The starting design is an 80-residue helical minibinder against a nuclear transport factor 2 family protein from Candidatus Binatus sp.

Target sequence: MNETENRNAAEQKEIAALEQQEAEAMLGSDASRLQTLWADDMVVNSTANLIAGKQLLLEMVKNGRLKLRIYERRPVRIEVFTDLVVTTGHEVSQLIGDTAMFKLFTSYMNVWAKRGGNWQLLARHVGLIQREKPEPTQ

Starting binder: MERFFAHLARARSPRDLPIYRQVERRALEAYDRGDYEQVLLILEEADVFFFSALSGDDPELLREFRRVVERIERLVEEAR

The two are predicted to dock like this:
């Protein structure tokens, strides 16, 4: 394995850890960690095809509107480029709330960029695979 | 649905208008093609973004939102 392949493997391992940390921060409503993980100019295309940025999403985490009962992420590919790492995979998610209607099975793409020496999430797209209605509670 | 979105736009600050326009466009497009489960998904996400308007600062808007959700849920059931 040459030096480029060794560096790519190390970056893949680092990004895999960040992918897990970001998912855990989302599940735990950890706004402080998300603030460090998300690039200031981050753009997200949500499962419903709404486009939102870091400030709006952090506000929703901080005010308790964006809370998850289920958030499981399984990366499938982590592709290292010169200045970017692109991760693709699958997720299962379910919101907590009075209007929480679905358990969602989705595909995702994340773009990570190095900013000031730190890898940060720059862009994210979520594609719907399947919706399930959760069982009603009595 | 158009009455609800008109009310929502009136009740919110200009800084939030871009996300309102996205919600309105996506929800009406899905509704017009009969994709009522997609309408419900869009409304679930809209609730996340419209916290103050939907959580009690405007009780009439919250009631309208609930009526819209209930209407769409019935349409989903009827389409089965």
């Amino acid at each position: 394995m040459n030096e480029t392949e060794n560096r790519n493997a190390a970056e893949q391992k680092e990004i895999a850890a960040l992918e897990q940390q970001e998912a855990e921060a989302m599940l735990g409503s950890d706004a402080s960690r998300l603030q460090t993980l998300w690039a200031d100019d981050m753009v997200v295309n949500s499962t419903a095809n709404l486009i939102a940025g870091k400030q709006l999403l952090l506000e929703m985490v901080k005010n308790g509107r964006l809370k998850l009962r289920i958030y499981e992420r399984r990366p499938v590919r982590i592709e290292v480029f010169t200045d970017l790492v692109v991760t693709t995979g699958h997720e299962v998610s379910q919101l907590i709330g009075d209007t929480a209607m679905f358990k969602l099975f989705t595909s995702y793409m994340n773009v990570w960029a190095k900013r000031g020496g730190n890898w940060q999430l720059l862009a994210r797209h979520v594609g719907l695979i399947q919706r399930e209605k959760p069982e009603p509670t009595q | 649905m158009e009455r609800f979105f008109a009310h929502l736009a009136r009740a919110r600050s200009p800084r939030d208008l871009p996300i309102y326009r996205q919600v309105e466009r996506r929800a009406l497009e899905a509704y017009d093609r009969g994709d009522y489960e997609q309408v419900l998904l869009i409304l679930e996400e809209a609730d996340v973004f419209f916290f103050s308007a939907l959580s009690g600062d405007d009780p009439e808007l919250l009631r309208e939102f609930r009526r819209v959700v209930e209407r769409i849920e019935r349409l989903v059931e009827e389409a089965r």

The binder's third helix supplies most of the interface. Its Leu40, Leu41, Val48 and Phe49 rest on largely nonpolar target surface, while Glu37, Gln38, Glu44, Glu45 and Asp47 make polar contacts. The second helix runs past the target's Asn49 to Ile51 strand, and the fourth meets a target loop at Thr99 and Met101.

Every structure and effect on binding described here comes from computation, not experiment. Each design is made from and compared with the template, meaning the best design so far.

## Design 1: E45F + V48W

Following E45F + V48W, the binder is predicted to bind far more weakly. In the template, Glu45 hydrogen-bonds to target Ser46 and the Ala48 backbone, and Val48 sits against target Met60, Arg65 and Leu66. The variant has no reliable pose. Phenylalanine cannot make those hydrogen bonds, and tryptophan may be too bulky.

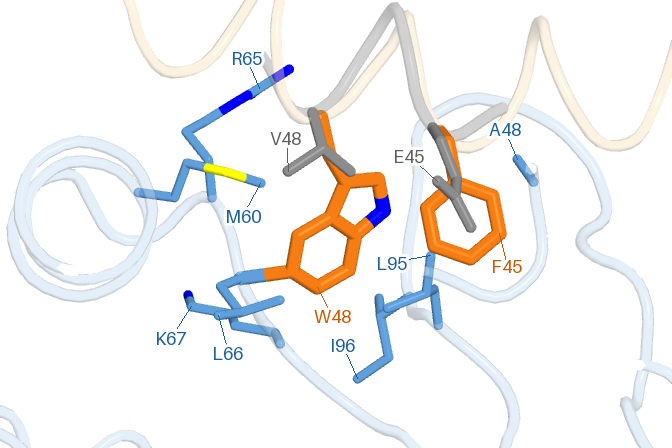
V48W and E45F near target Ala48, Met60, Arg65 and Leu66, with old side chains gray, new ones orange and target residues blue. Here and below, any dashes link polar atoms that lie close in one sampled model; the description keeps to bonds found in a majority of the models.

## Design 2: R15Q + Q38L

In models of the complex, the R15Q + Q38L variant binds far less favorably than the template. Gln15 gives up the salt bridge to target Glu59, and Leu38 only grazes target Arg131, where glutamine made a hydrogen bond. Nearby packing also thins, so the cost cannot be assigned to one contact.

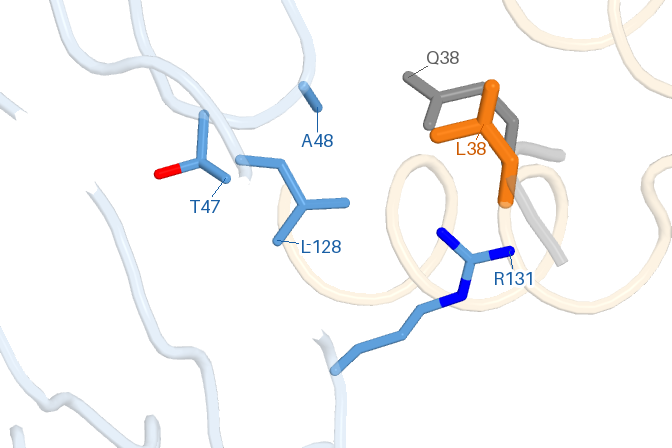
Q38L beside target Thr47, Ala48, Leu128 and Arg131.

## Design 3: E37K + R80F

With E37K + R80F in place, predicted engagement of the target is much worse. Glu37 normally pairs with target Arg131, whereas the binder's terminal Arg80 has no lasting contact. Repulsion between lysine and arginine is a plausible cause, though the new pose is too uncertain to confirm it.

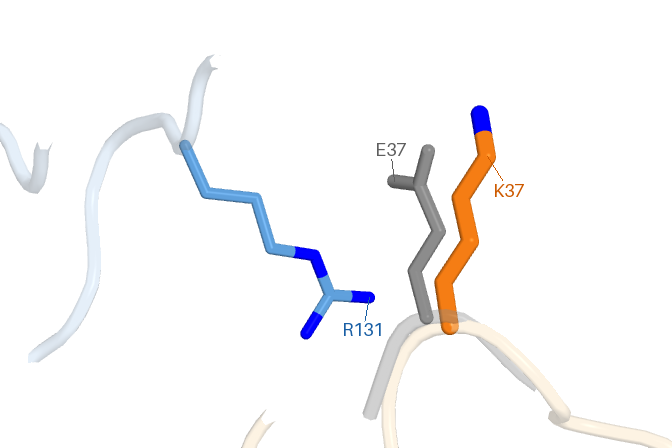
E37K with target Arg131.

## Design 4: E37D + L41V

After E37D + L41V, computed binding is much weaker. Asp37 keeps the salt bridge to target Arg131. Val41 still meets target Thr47 and Ala48, but trades Phe102 and Leu104 for Leu128. Both new side chains are shorter, which suggests that reach matters here as well as chemical type.

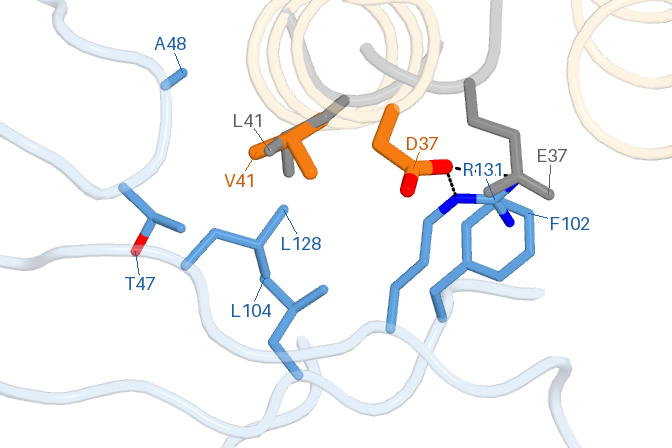
L41V and E37D among target Thr47, Ala48, Phe102, Leu104, Leu128 and Arg131.

## Design 5: D47S + V48A

The modelled D47S + V48A variant binds about as favorably as the template, which stays unchanged. Ser47 retains the hydrogen bond to target Thr99 but loses the links to Arg65, and the binder's new Ala48 only brushes target Met60 and Arg65. Either the lost contacts are dispensable, or new ones elsewhere, including hydrogen bonds to the target backbone, compensate.

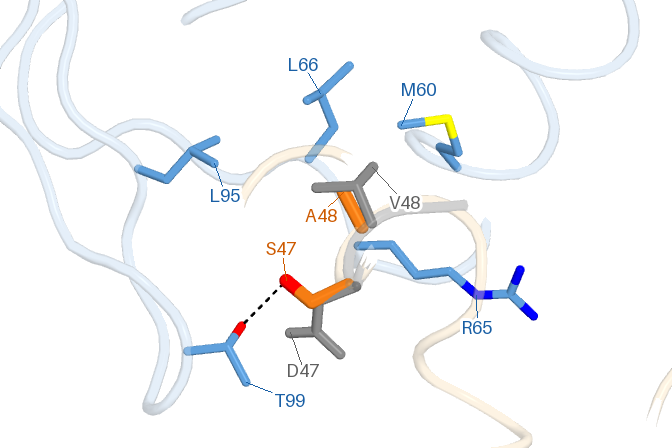
V48A and D47S with target Met60, Arg65, Leu66 and Thr99.

## Design 6: Q22L + E44Y

With Q22L + E44Y, the binder is expected to engage the target far less well. Gln22 and Glu44 hydrogen-bond to the target backbone at Ile51 and Met101, respectively. No dependable pose emerges, but leucine cannot make the first bond and tyrosine may fit poorly at the second.

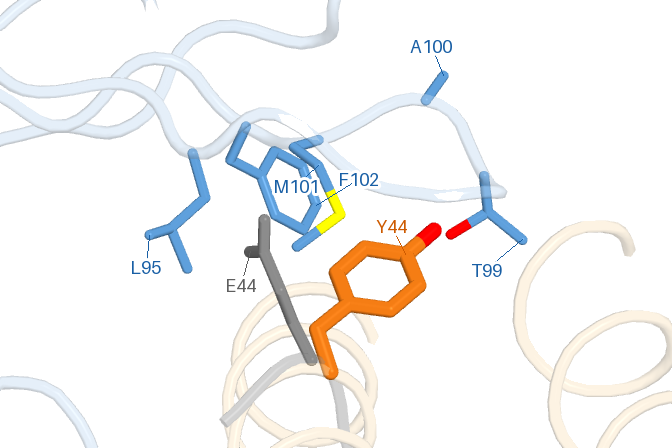
E44Y beside target Leu95 and the Thr99 to Phe102 loop.

## Design 7: I42R + F49N

Following I42R + F49N, predicted binding falls steeply. Ile42 lies against target Ala48, and Phe49 against target Leu50, Leu56 and Leu57. The variant's placement is uncertain, but charged or polar groups probably suit these nonpolar sites poorly.

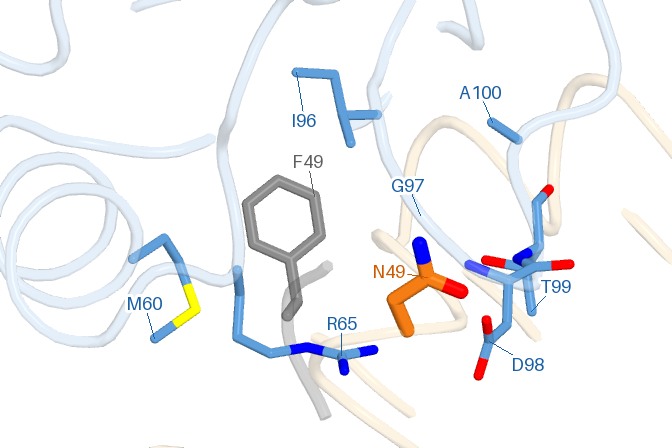
F49N, with the variant laid onto the template's pose, near target Met60, Arg65 and Ile96 to Ala100.

## Design 8: E37R + F49N

In the computed complex, E37R + F49N binds much less favorably than the template. The changes remove both the acidic partner of target Arg131 and the ring that covers the target's leucines. Either could account for the drop, and there is no trustworthy pose to examine.

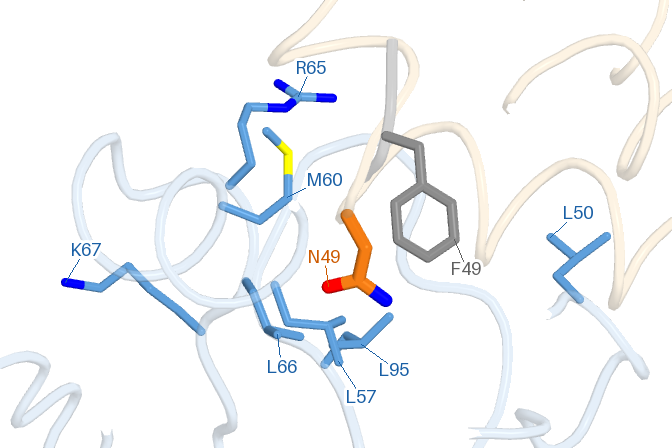
F49N, with the variant overlaid on the template's pose, near target Leu50, Leu57, Met60 and Arg65.

## Design 9: D35E + V48A

With D35E + V48A in place, modelled engagement is worse than the template's. The binder shifts: its Ala48 now meets target Leu95, Glu35 loses a faint contact with target Arg131, and Leu41 leaves target Phe102. Since V48A is tolerated alongside D47S, the cost may come from D35E or from the pairing.

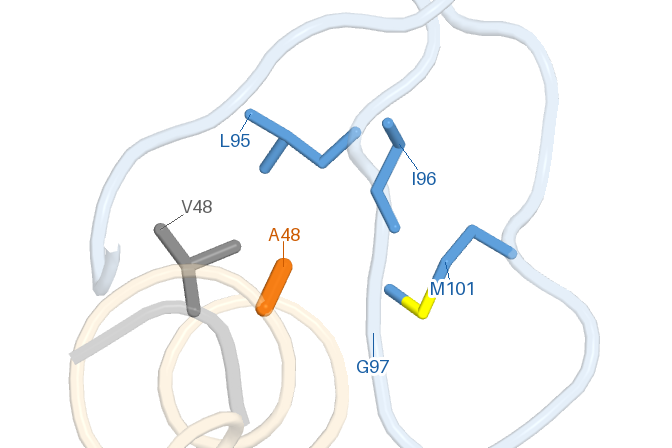
V48A near target Leu95, Ile96, Gly97 and Met101, with the old binder laid onto the new pose.

## Design 10: L41K + E44A

After L41K + E44A, the binder is predicted to bind far more weakly, and it cannot be placed with confidence. Lysine brings charge to a position that faces target Phe102 and Leu104. Alanine cannot reproduce Glu44's hydrogen bond to target Met101. Both plausibly loosen the hold on this region.

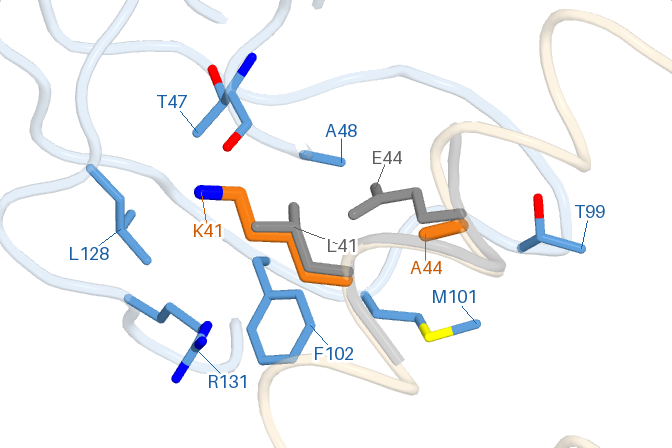
L41K and E44A, with the variant laid onto the template's pose, near target Thr47, Ala48, Met101 and Phe102.

## Design 11: V23F + E45M

Modelled with the target, V23F + E45M binds far less favorably than the template. Val23 touches target Leu50, where phenylalanine may be crowded. Methionine is similar in length to Glu45 but lacks the carboxylate that bonds to target Ser46 and Ala48. An unreliable pose leaves both explanations tentative.

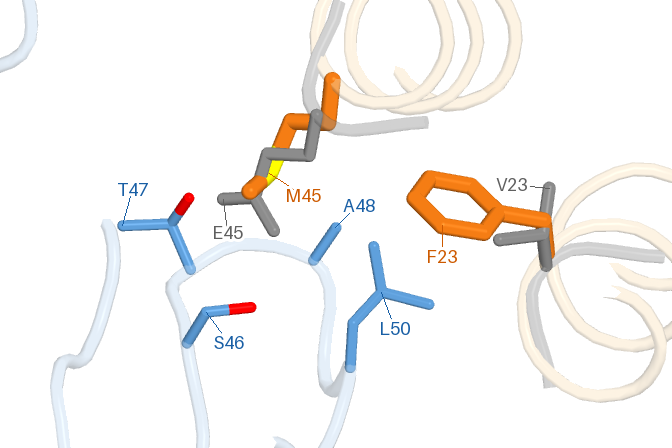
E45M and V23F with target Ser46, Thr47, Ala48 and Leu50.

## Design 12: E37Y + E44F

With E37Y + E44F, computed engagement is much poorer. Aromatic rings replace the glutamates that bond to target Arg131 and the Met101 backbone. The new contacts are uncertain, but added nonpolar surface seems a poor substitute for these polar interactions.

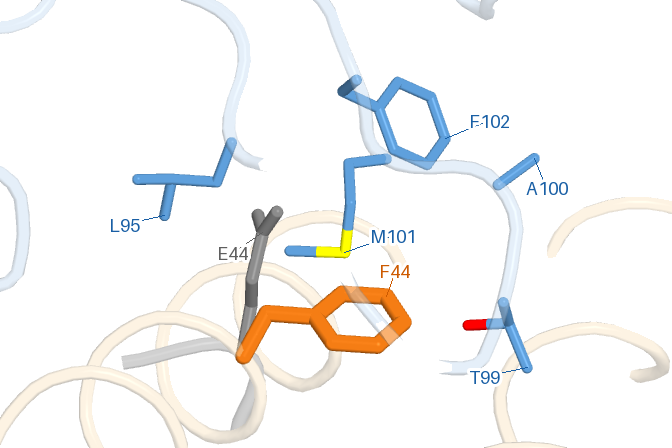
E44F near target Leu95, Thr99, Met101 and Phe102.

## Design 13: R26Q + F49N

Following R26Q + F49N, binding is expected to be much weaker. Gln26 preserves the hydrogen bond to the target's Asn49 backbone and adds one to Ala48. The binder's new Asn49 touches target Met60 but leaves Leu50, Leu56 and Leu57. Lost hydrophobic packing is the likelier cause, although F49N is not tested alone.

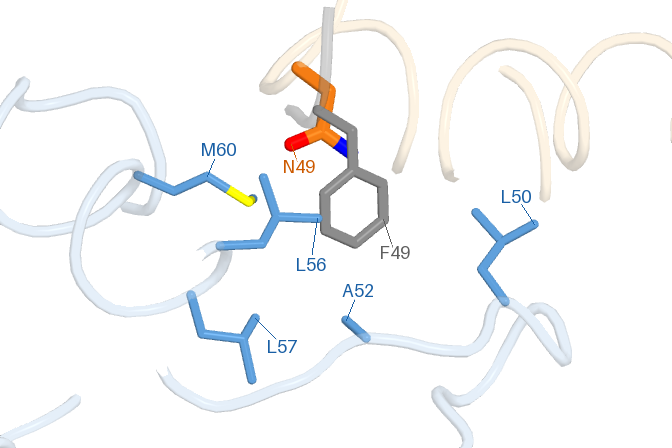
F49N among target Leu50, Ala52, Leu56, Leu57 and Met60.

## Design 14: E24K + R66Y

In models of the complex, E24K + R66Y binds more favorably and becomes the template. Neither original residue has a persistent target contact, nor does Lys24. Tyr66, on the fourth helix, now lies against target Thr99, while binder Arg26 and Glu45 gain packing with target Leu50. This extra contact may explain the gain, but the charge reversal could also contribute.

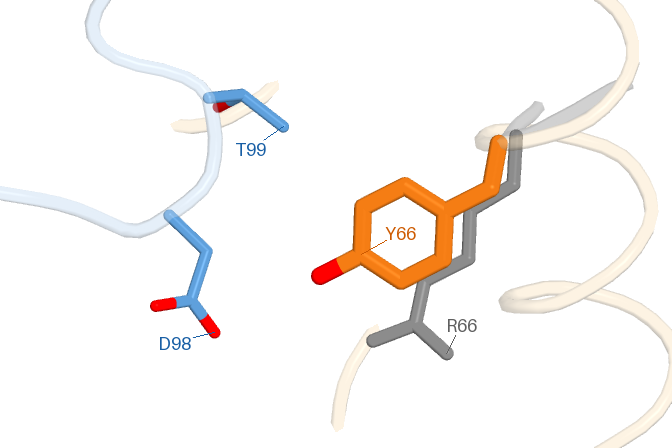
R66Y beside target Asp98 and Thr99.

## Design 15: I19M + I42V

With I19M + I42V in place, predicted engagement is better than the template's, and both changes are carried forward. Ile19 touches target Leu56, whereas flexible Met19 reaches Leu50 and Ala52. Binder Phe49 also regains a contact with target Leu57 lost in the previous design. Position 42 only skims target Ala48 before and after, so methionine seems the likelier contributor, though it is not isolated.

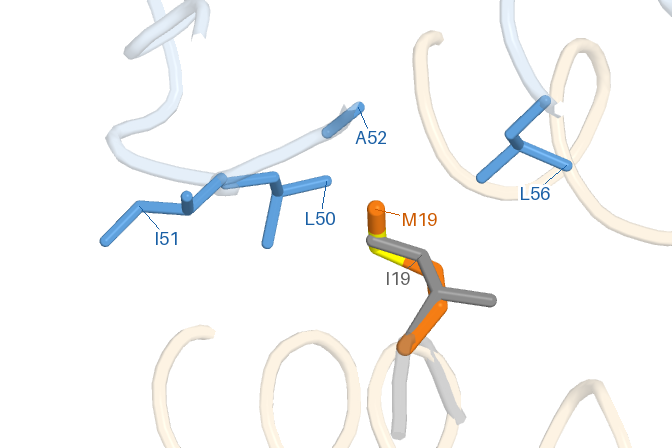
I19M with target Leu50, Ile51, Ala52 and Leu56.

## Design 16: F49Y + S52Q

After F49Y + S52Q, modelled binding is far weaker. Tyr49 keeps target Leu50, Leu56 and Met60 but loses Ala52 and Leu57, perhaps because its hydroxyl is unwelcome in this nonpolar patch. Binder Gln52 loses serine's hydrogen bond to target Asn63 and its contact with Arg65.

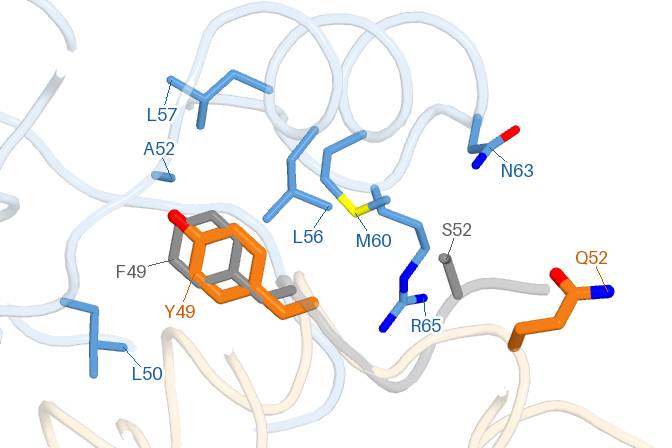
F49Y and S52Q near target Leu50, Ala52, Leu57, Asn63 and Arg65.

## Design 17: L54P + L62R

In the computed complex, L54P + L62R binds about as favorably as the template and is not adopted. Neither position makes sustained contact with the target before or after, which probably explains the tolerance, even though proline can disrupt a helix.

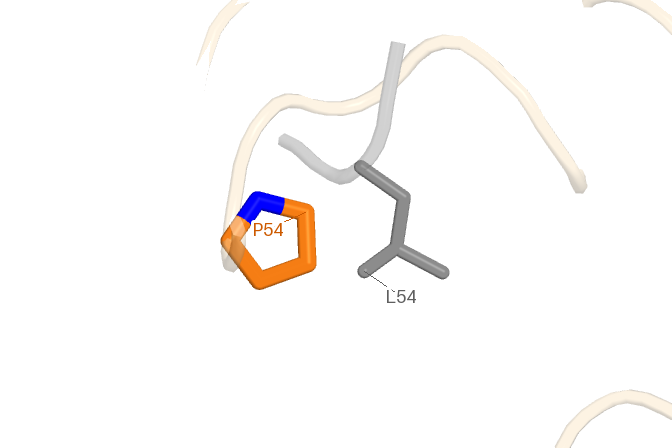
L54P, with the old binder laid onto the new pose and no target residue close enough to draw.

## The resulting binder

The best design overall is design 15, which carries I19M + E24K + I42V + R66Y. It has a confidently modelled interface and is predicted to bind far better than the starting design.

Final binder: MERFFAHLARARSPRDLPMYRQVKRRALEAYDRGDYEQVLLVLEEADVFFFSALSGDDPELLREFYRVVERIERLVEEAR

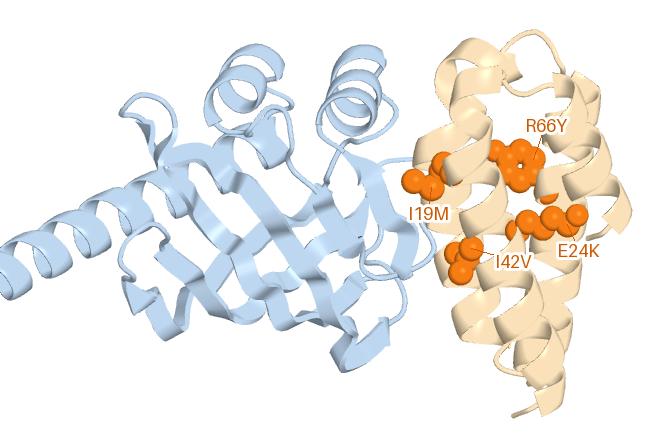
The whole final complex, with the target pale blue, the binder pale orange and side chains that differ from the start as orange spheres.

Because changes always come in pairs, preferences at single positions remain inferences. The predictions favor two hydrophobic anchors on the binder's third helix: leucine at 41, reaching target Phe102 and Leu104, and phenylalanine at 49, covering target Leu50, Leu56 and Leu57. Around them, they favor keeping an acid at 37 for target Arg131, glutamates at 44 and 45 for the target backbone, and a small polar serine at 52 for target Asn63. On the second helix, they favor retaining Arg15 opposite target Glu59 and Gln22 against the target's Ile51 backbone.

The predicted gains accompany new packing from the flanking helices, with methionine at 19 and tyrosine at 66, although the tyrosine's contact is not among the final model's steady ones. Binder positions 47 and 48 tolerate shrinking together. The predictions argue against a positive charge at 37, a shorter or charged residue at 41, polar groups at 49, and aromatic or nonpolar replacements for the interface glutamates.